Target, the cupin type-2 domain-containing protein from Papillibacter cinnamivorans DSM 12816: MSKIESGNWDESLWEMLRPGIERVVFATGADSMSCTIGRVQNGHEVRPHSHPNEQIALVIQGECDYYVGGKPYRLKAGSWVTVPAGVEHYIHVYDSPVPCMQMDIFTPARPEYTEAYQKFVREQDAGK
Starting binder, a 73-residue minibinder: QPSHPFTAEEKAFSSDFFYVLIDFLKENGSITPADRAALYKEFRKSAGSLSEADAREVFDYAVRSAESAMQPD

Predicted complex (target, then binder):
């Protein structure tokens, strides 16, 4: 059974995954879904990828070009785009006036995201 | 995709090595073909009870999982 949780991603620990890209994994009590927010700076390395999970990509702050199946979609605060299972996609942030805060929702869940993020949080708590 | 559902032993080997791979990716940024070969040798030291075929599948699964985990979407 899913856990009932509430919180604010803005109060979470940000994990830097690559230069110019930070991530928070939140709402990990959900069983069938995963949620992440990335904080992406202009000039980051673009990395196309795919996965079997269906995804919704939303932008909370800033702007980006978000590519789905090779087609660019310009996203800004309040924008969203669907990513069908298996379709190649990626974010490109290059002219955003502020760091681009980009949220993803996945189904089914991505337990590898949760496990890696929780390892990071435990290491921060332990002072590792 | 694994050729069979993993046993409890295989899941434990995969889970334990996943964290080794996460640390490696944080330190090195990527896993090159040479890195993969060296990491497999390290994996086999702790997973000697598995057949070569099963060990390869468990290792490959752990690598895919770690690479996915460290790739922001």
């Amino acid at each position: 059974m899913s856990k009932i949780e509430s919180g604010n991603w803005d109060e979470s620990l940000w994990e830097m995954l690559r230069p110019g890209i930070e991530r928070v994994v939140f709402a990990t009590g959900a069983d069938s879904m995963s949620c992440t927010i990335g904080r992406v700076q202009n000039g980051h390395e673009v990395r196309p990828h795919s996965h079997p999970n269906e995804q919704i990509a939303l932008v909370i702050q800033g702007e980006c070009d978000y590519y789905v199946g090779g087609k660019p979609y310009r996203l800004k605060a309040g924008s969203w785009v669907t990513v069908p299972a298996g379709v190649e996609h990626y974010i490109h942030v290059y002219d955003s006036p502020v760091p681009c805060m980009q949220m993803d929702i996945f189904t089914p869940a991505r337990p590898e995201y949760t496990e890696a993020y929780q390892k990071f949080v435990r290491e921060q708590d332990a002072g590792k | 995709q694994p050729s069979h559902p993993f046993t409890a032993e295989e899941k434990a080997f995969s889970s334990d090595f996943f964290y080794v791979l996460i640390d490696f990716l944080k330190e090195n940024g990527s896993i090159t073909p040479a890195d993969r070969a060296a990491l497999y040798k390290e994996f086999r030291k702790s997973a000697g009870s598995l057949s070569e075929a099963d060990a390869r599948e468990v290792f490959d699964y752990a690598v895919r999982s770690a690479e996915s985990a460290m790739q922001p979407d």

Three parts of the starting binder touch the target. Helix 1 lies against a target helix rich in charge, with Glu112, Glu115, Lys119 and Glu123 in reach. Helix 3 sits near Arg23, Arg110 and Glu112. The C-terminal loop, ending at Asp73, reaches a polar patch with His49, His51, Gln55, His89 and Arg110, beside the greasier Leu17 and Ile21.

"Better" and "worse" here come from predicted interfaces, not measured affinities, and every structure is a model too. Each step mutates the best design so far, so try calling the outcome before you read it.

Step 1 combines F18Y and D73N. Binder Phe18, on helix 1, packs against target Glu112, Glu115 and Ala116. Asp73, the last residue, hydrogen-bonds to His49, His51, Gln55 and His89 and forms a salt bridge with Arg110. The pair underperforms the best design so far by a wide margin in silico, so neither mutation is kept. The model finds no settled pose, so there are no new contacts to read. Asn73 cannot carry the charge that pairs with Arg110, which may contribute.

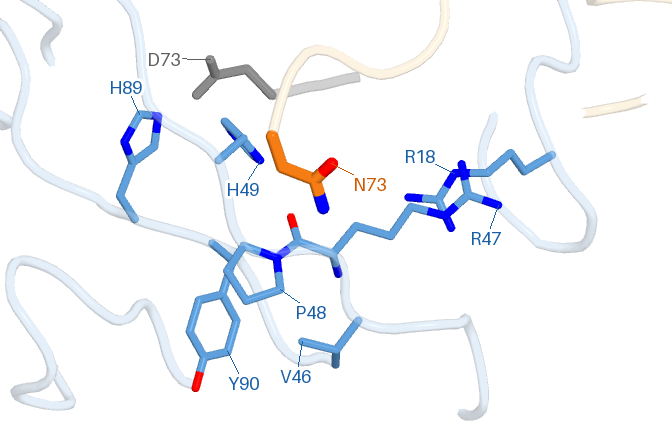
D73N, with the variant laid onto the earlier design's pose, near target Arg47, His49 and His89; the old side chain is gray, the new one orange and the target's residues blue. In every panel, a dashed line is a polar contact in that particular model; only those that persist from model to model count as bonds in the text.

Step 2 brings F18W, Y19A and A69V. Tyr19 hydrogen-bonds to target Glu115 and packs on Lys119, while Ala69, on helix 3, packs on Glu112 and uses its backbone to hydrogen-bond to Arg23. In silico, this trio falls far short of the best design so far, which stays unchanged. The binding pose is again uncertain. Ala19 is too small to replace tyrosine's contacts, but with three mutations at once the blame can't be assigned.

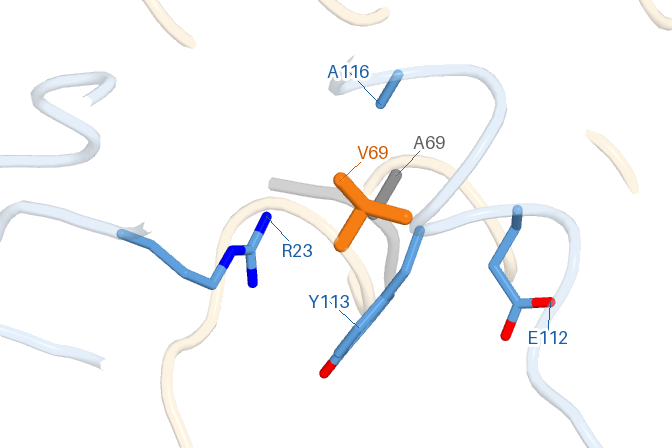
A69V on the binder, with target residues Arg23, Glu112, Tyr113 and Ala116.

Step 3 tries S68K, A69T and D73H. Ser68, on helix 3, packs on target Glu112 and hydrogen-bonds to it and to Arg110; Ala69 and Asp73 have the contacts already described. Here too the variant underperforms heavily in silico, and all three original residues stay. No reliable pose comes out. One possible factor is that Lys68 brings a positive charge towards Arg110.

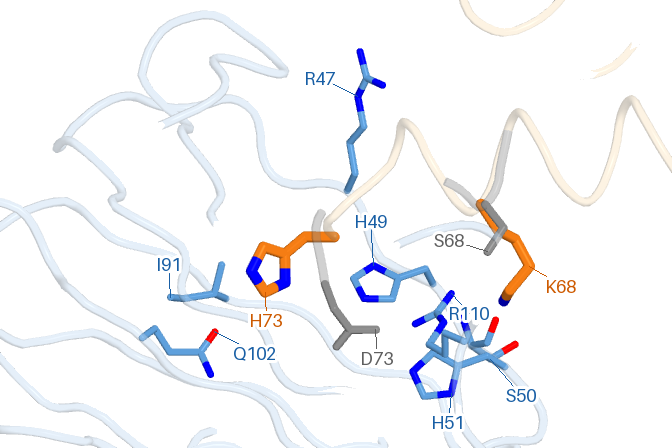
D73H and S68K, with the variant laid onto the earlier design's pose, near target His49, His51 and Arg110.

Step 4 is a single mutation, I22G. Ile22 is on helix 1 and packs on the target's Lys119. The best design so far outperforms this variant by a wide margin in silico, so Ile22 remains. The model can't place the variant with confidence. Because nothing else changes, the loss belongs to this position: glycine has no side chain to pack with, and it also tends to loosen a helix.

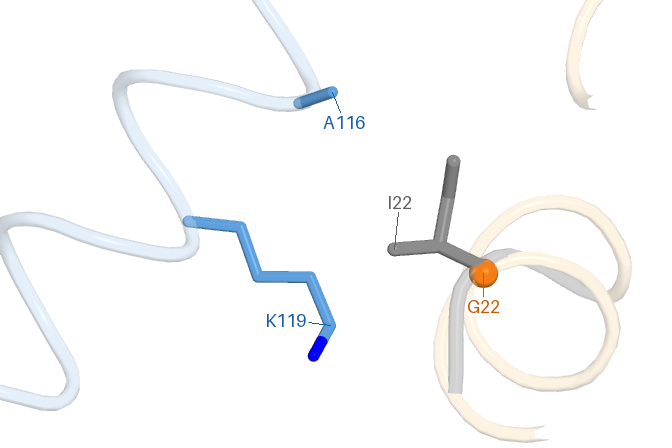
I22G, with the variant laid onto the earlier design's pose, near target Ala116 and Lys119.

Step 5 pairs S68R with D73L, so a small polar residue beside target Arg110 and Glu112 becomes large and positive, and the charged C-terminal residue becomes greasy. In silico the result is far below the best design so far, and both mutations are dropped. There is no dependable pose to inspect. Leu73 can neither hydrogen-bond through its side chain nor pair with Arg110, a likely handicap among so many polar partners.

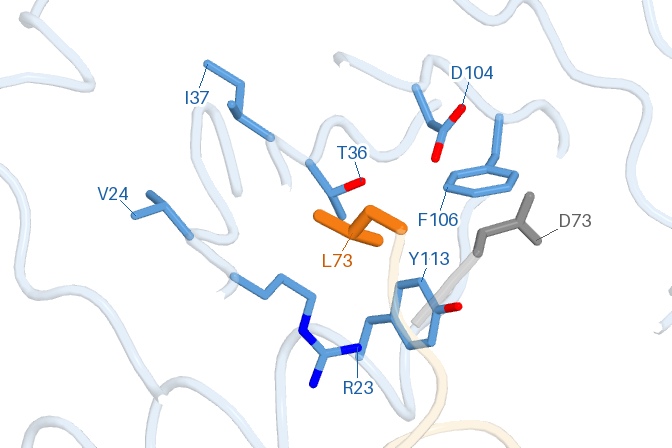
D73L, with the variant laid onto the earlier design's pose, near target Asp104, Phe106 and Tyr113.

Step 6 changes position 73 alone, with D73Q. Glutamine stays polar but is longer than aspartate and has no charge, and it faces the same histidines, Gln55 and Arg110. The variant underperforms by a large margin in silico, and Asp73 stays. The pose is not resolved. A plausible reading is that glutamine still takes up room here without offering Arg110 a salt bridge.

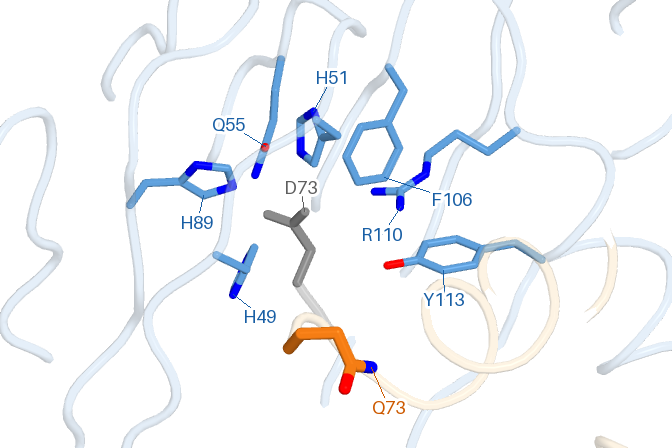
D73Q, with the variant laid onto the earlier design's pose, near target His49, Gln55, His89 and Arg110.

Step 7 is Y19R, also alone. It replaces an aromatic residue that touches target Glu115 and Lys119 with a long, positive one. Measured against the best design so far, it does far worse in silico, and Tyr19 is retained. No trustworthy pose emerges. Arginine could in principle pair with Glu115, but it would also bring positive charge near Lys119, which may be what hurts.

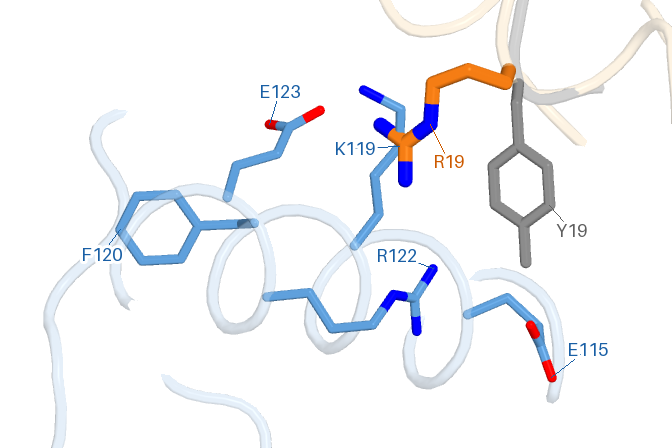
Y19R, with the variant laid onto the earlier design's pose, near target Glu115, Lys119 and Arg122.

Step 8 tests A69L by itself. Ala69 is a small residue packed on target Glu112, with its backbone bonded to Arg23. The larger leucine underperforms by a wide margin in silico, so alanine is kept. The modelled pose is not firm enough to give contacts. Size is the obvious suspect, since leucine needs more room than alanine.

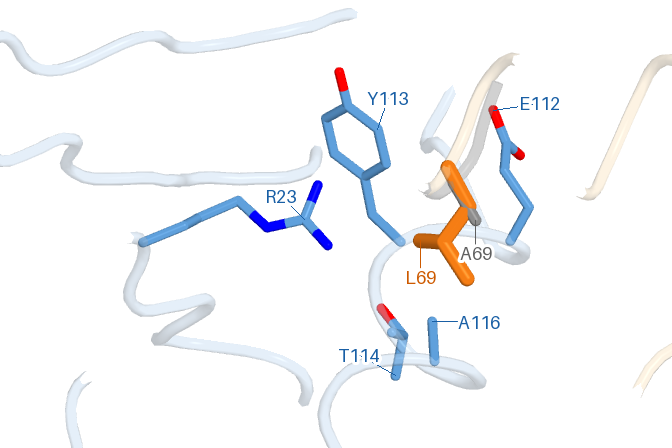
A69L, with the variant laid onto the earlier design's pose, near target Arg23, Glu112 and Ala116.

Step 9 takes Y19W, I22V and S68G together. Two contacts on helix 1 change shape, and Ser68 loses the side chain that hydrogen-bonds to target Arg110 and Glu112. The combination is strongly outperformed in silico by the best design so far, which carries on as it was. The variant has no clear pose. Gly68 certainly can't make the serine side chain's hydrogen bonds, but the three effects can't be separated.

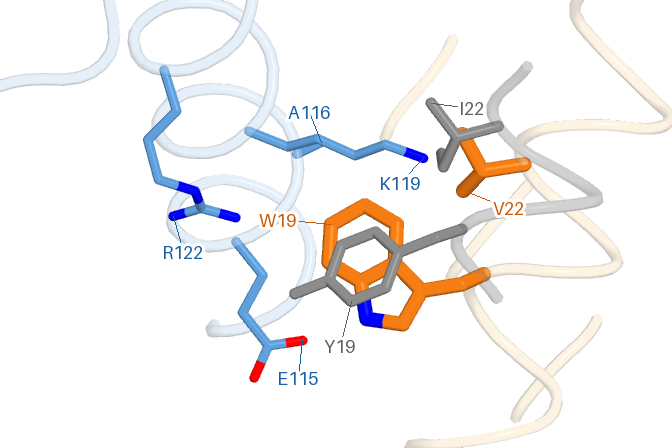
Y19W and I22V on helix 1, with target residues Glu115, Ala116, Lys119 and Arg122.

Step 10 is S65A alone. Ser65 is on helix 3, at the margin of the interface, where it only grazes target Glu112. This variant outperforms the best design so far in silico and takes its place, so Ala65 is carried forward. Ala65 touches Glu112 just as lightly, and Tyr19 even loses its hydrogen bond to Glu115. The contacts don't explain the gain.

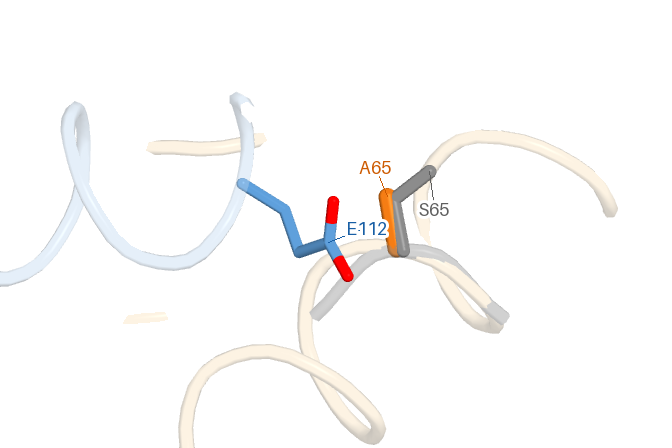
S65A on helix 3, with target residue Glu112.

Step 11 puts A69F and D73N onto the new best design. Ala69 still packs on target Glu112, and Asp73 still has its hydrogen bonds and its salt bridge with Arg110. The double mutant underperforms by a wide margin in silico, and both residues go back. The model does not commit to a pose. Phenylalanine is far bulkier than alanine, which may be too much for this spot, though D73N could matter as well.

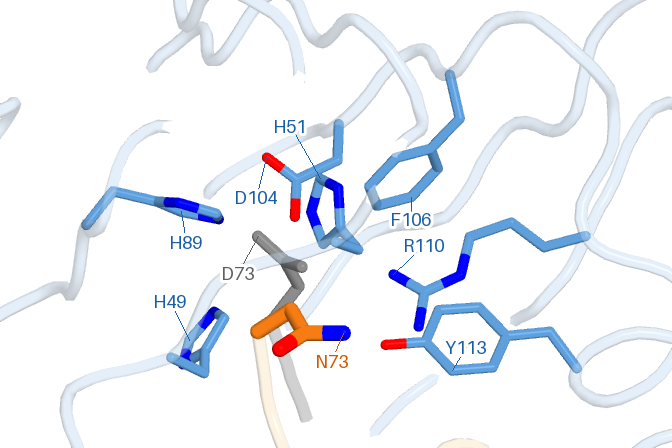
D73N, with the variant laid onto the earlier design's pose, near target His49, Asp104 and Arg110.

Step 12 combines S14R, Y19D and D73G. Ser14, on helix 1, has no steady contact with the target; Tyr19 packs on Glu115 and Lys119; Asp73 holds its polar network. Together they outperform the best design so far by a wide margin in silico, and all three are carried forward. Arg14 now forms a salt bridge with target Glu115. Asp19 packs on Lys119 but sits near the like-charged Glu115. Gly73 gives up the salt bridge with Arg110, while its backbone hydrogen-bonds to His49, Gln55, His89 and Tyr113. Phe18 loses its packing on Glu112, and Lys26 its salt bridge with Glu123. Arg14 may offset the crowding of negative charge around Glu115, but no single mutation can claim the gain.

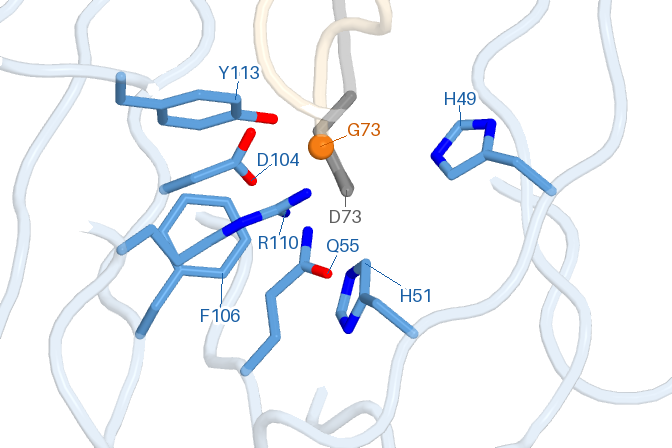
D73G at the binder's C-terminus, with target residues His49, Gln55, Arg110 and Tyr113.

Step 13 sets D19Q and S68D on this design. Asp19 packs on target Lys119, and Ser68 hydrogen-bonds to Arg110 and Glu112. The pair lands far below the best design so far in silico, so Asp19 and Ser68 stay. Its pose is too uncertain to interpret. Asp68 would place a negative charge near Glu112, a likely source of repulsion, while Gln19 drops the charge that suits Lys119.

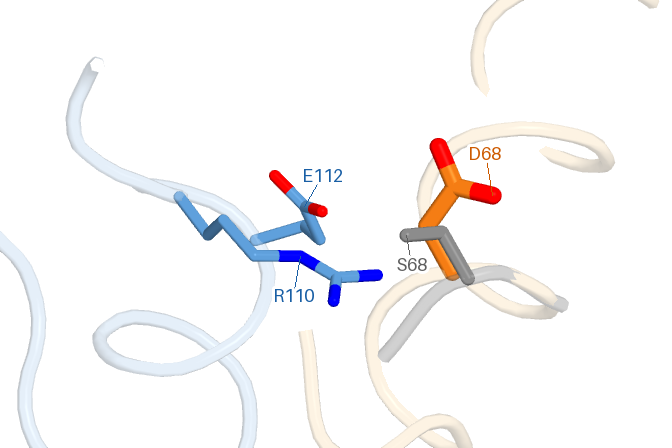
S68D, with the variant laid onto the earlier design's pose, near target Arg110 and Glu112.

Step 14 uses R14K, S68D and A69G. Arg14 has its salt bridge with target Glu115, and the other two sit by Glu112. Once more the variant underperforms by a large margin in silico, and nothing is carried forward. This time there are contacts to read. Lys14 only grazes Glu115, Asp68 sits near the like-charged Glu112 without serine's hydrogen bonds, and Gly69 keeps the backbone bond to Arg23 but loses its packing on Glu112. The repulsion at Glu112 is a reasonable suspect among several losses.

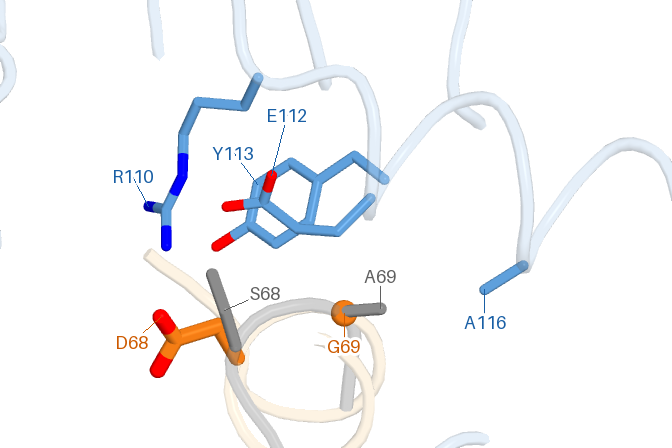
S68D and A69G on helix 3, with target residues Arg110, Glu112, Tyr113 and Ala116.

Step 15 makes D23E, Q71N and G73K. Asp23, on helix 1, forms a salt bridge with target Lys119. Gln71, in the C-terminal loop, packs on and hydrogen-bonds to His49, and its backbone bonds to Tyr113. Gly73 works through its backbone alone. The best design so far outperforms the trio by a wide margin in silico and is left intact. The model gives no firm pose. Lys73 would add bulk and positive charge near Arg110, which may count against it.

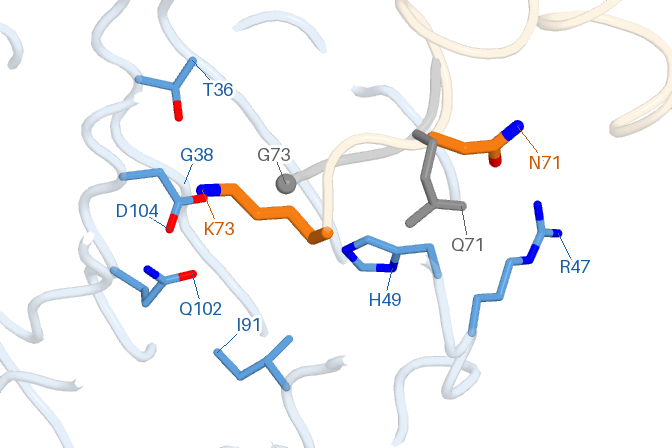
G73K and Q71N, with the variant laid onto the earlier design's pose, near target Arg47, His49 and Asp104.

Step 16 joins Y61D and P72F. Tyr61, on helix 3, has no steady contact with the target. Pro72, in the C-terminal loop, packs on Leu17 and hydrogen-bonds to His49 through its backbone. The double mutant outperforms the best design so far in silico, and both mutations are carried forward. Asp61 still touches nothing steadily, whereas Phe72 packs on Leu17, Ile21, Gly38, Val40, Ile91 and Gln102. Gly73 loses its backbone bonds to Gln55 and His89. A large aromatic ring suits this mostly greasy pocket, so Phe72 probably contributes, although Y61D is not tested separately.

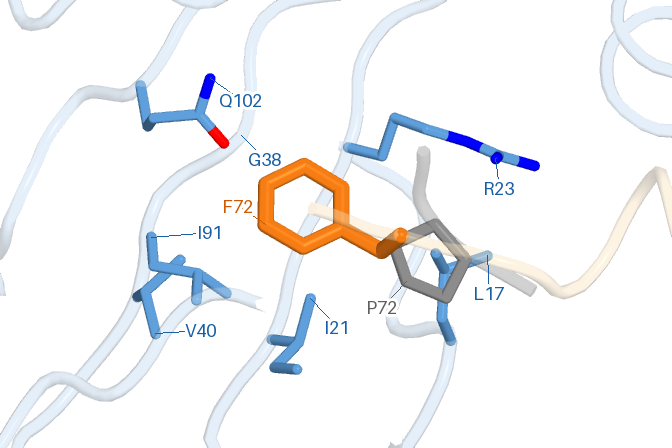
P72F in the C-terminal loop, with target residues Leu17, Ile21, Val40, Ile91 and Gln102.

Step 17 proposes K26R, S68R and A69V. Lys26, on helix 1, forms a salt bridge with target Glu15. Ser68 hydrogen-bonds to Arg110 and Glu112, and Ala69 packs on Glu112. In silico the set underperforms the best design so far by a wide margin, so all three revert. Arg26 does pair with both Glu15 and Glu123, though close to Lys119, and Val69 keeps alanine's contacts and adds Ala116. Arg68, however, makes only glancing contacts, and Asp19 loses its salt bridge with Arg122. A bulky positive residue near Arg110 may be the weak point.

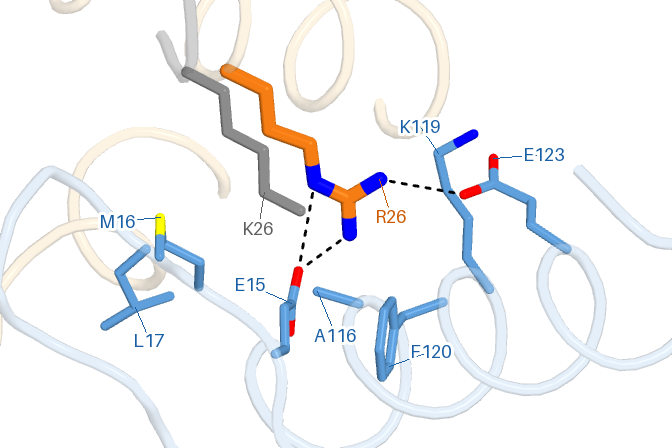
K26R on helix 1, with target residues Glu15, Lys119 and Glu123.

Step 18 switches D23Y, S68Q and A69M. Asp23 is the salt-bridge partner of target Lys119, and the two helix 3 residues are the familiar neighbors of Glu112. The variant is far behind the best design so far in silico and is set aside. Tyr23 has no steady target contact. Gln68 keeps only a backbone hydrogen bond, now to Tyr113, and Met69 packs on Tyr113 and Ala116 instead of Glu112. Asp19 picks up a salt bridge with Lys119. Tyrosine has no charge to replace aspartate's, which plausibly costs something here.

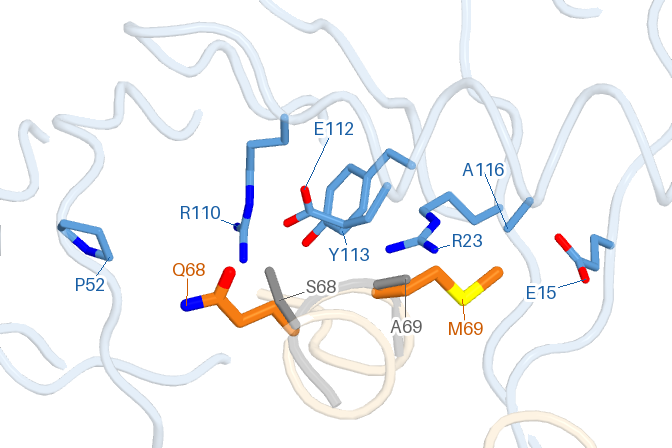
A69M and S68Q on helix 3, with target residues Arg23, Arg110, Glu112 and Tyr113.

Step 19 assembles R14M, A65D and G73D. Arg14 pairs with target Glu115, Ala65 only brushes Glu112, and Gly73 hydrogen-bonds to His49 and Tyr66 through its backbone. The trio underperforms heavily in silico, and the best design so far stands. Asp73 regains a rich set of contacts, including the salt bridge with Arg110, but Met14 touches nothing steadily and Asp65 puts a negative charge near Glu112. Losing the charge pair at Glu115 may outweigh what Asp73 brings, though the mutations are not separated.

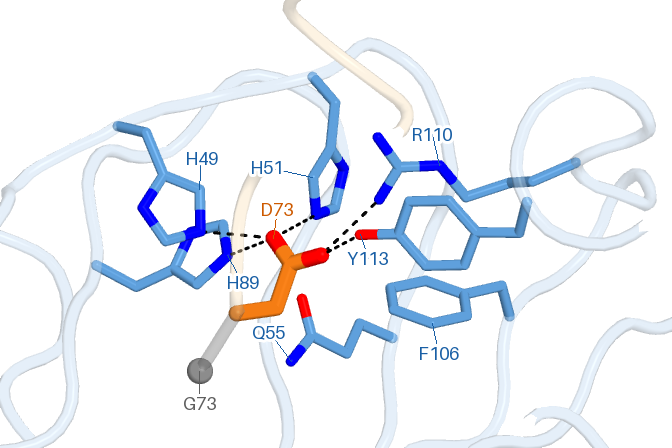
G73D at the binder's C-terminus, with target residues His49, His89, Phe106 and Arg110.

That leaves the design from step 16 as the overall best. It carries S14R, Y19D, Y61D, S65A, P72F and D73G, and it outperforms the starting binder by a wide margin in silico.

Final design: QPSHPFTAEEKAFRSDFFDVLIDFLKENGSITPADRAALYKEFRKSAGSLSEADAREVFDDAVRAAESAMQFG

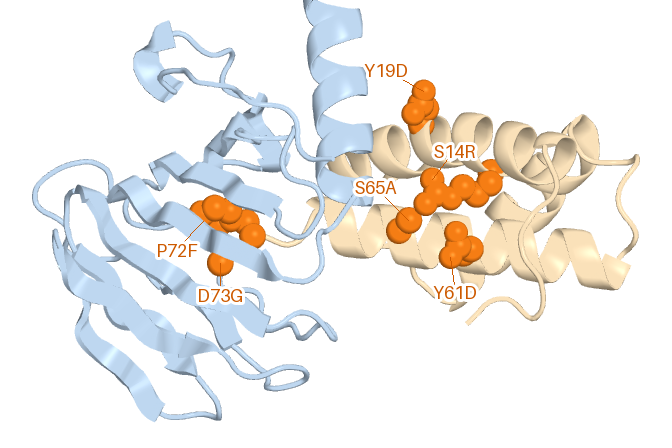
The whole final complex, with the target in pale blue, the binder in pale orange, and the side chains that differ from the start as orange spheres.

So what does this target want from a binder? Along helix 1, the predictions favor charges matched to the target helix: Arg14 for Glu115, and Asp19 and Asp23 near Lys119. Arginine at 19 fails on its own; lysine or methionine at 14 and glutamate or tyrosine at 23 appear only in losing combinations. Position 22 needs a real side chain, since glycine alone is costly, and Phe18 is best left as it is, though its replacements were never tested alone.

On helix 3, keep Ser68 small and polar between Arg110 and Glu112. Lysine, arginine, glycine, aspartate and glutamine all lose there, always in company. Keep Ala69 small but not absent: leucine fails alone, and the other swaps, glycine included, fail in combinations. Ala65 is favored over serine for reasons the contacts don't show.

In the C-terminal loop, the predictions favor a large aromatic at 72 to fill the pocket around Leu17, Ile21, Val40 and Ile91. Position 73 depends on context. Aspartate beats glutamine in the starting design, yet glycine sits in the winning combination, and neither lysine nor a return to aspartate helps later, again alongside other mutations. Above all, avoid extra negative charge beside Glu112, positive charge crowding Arg110 or Lys119, and added bulk at position 69.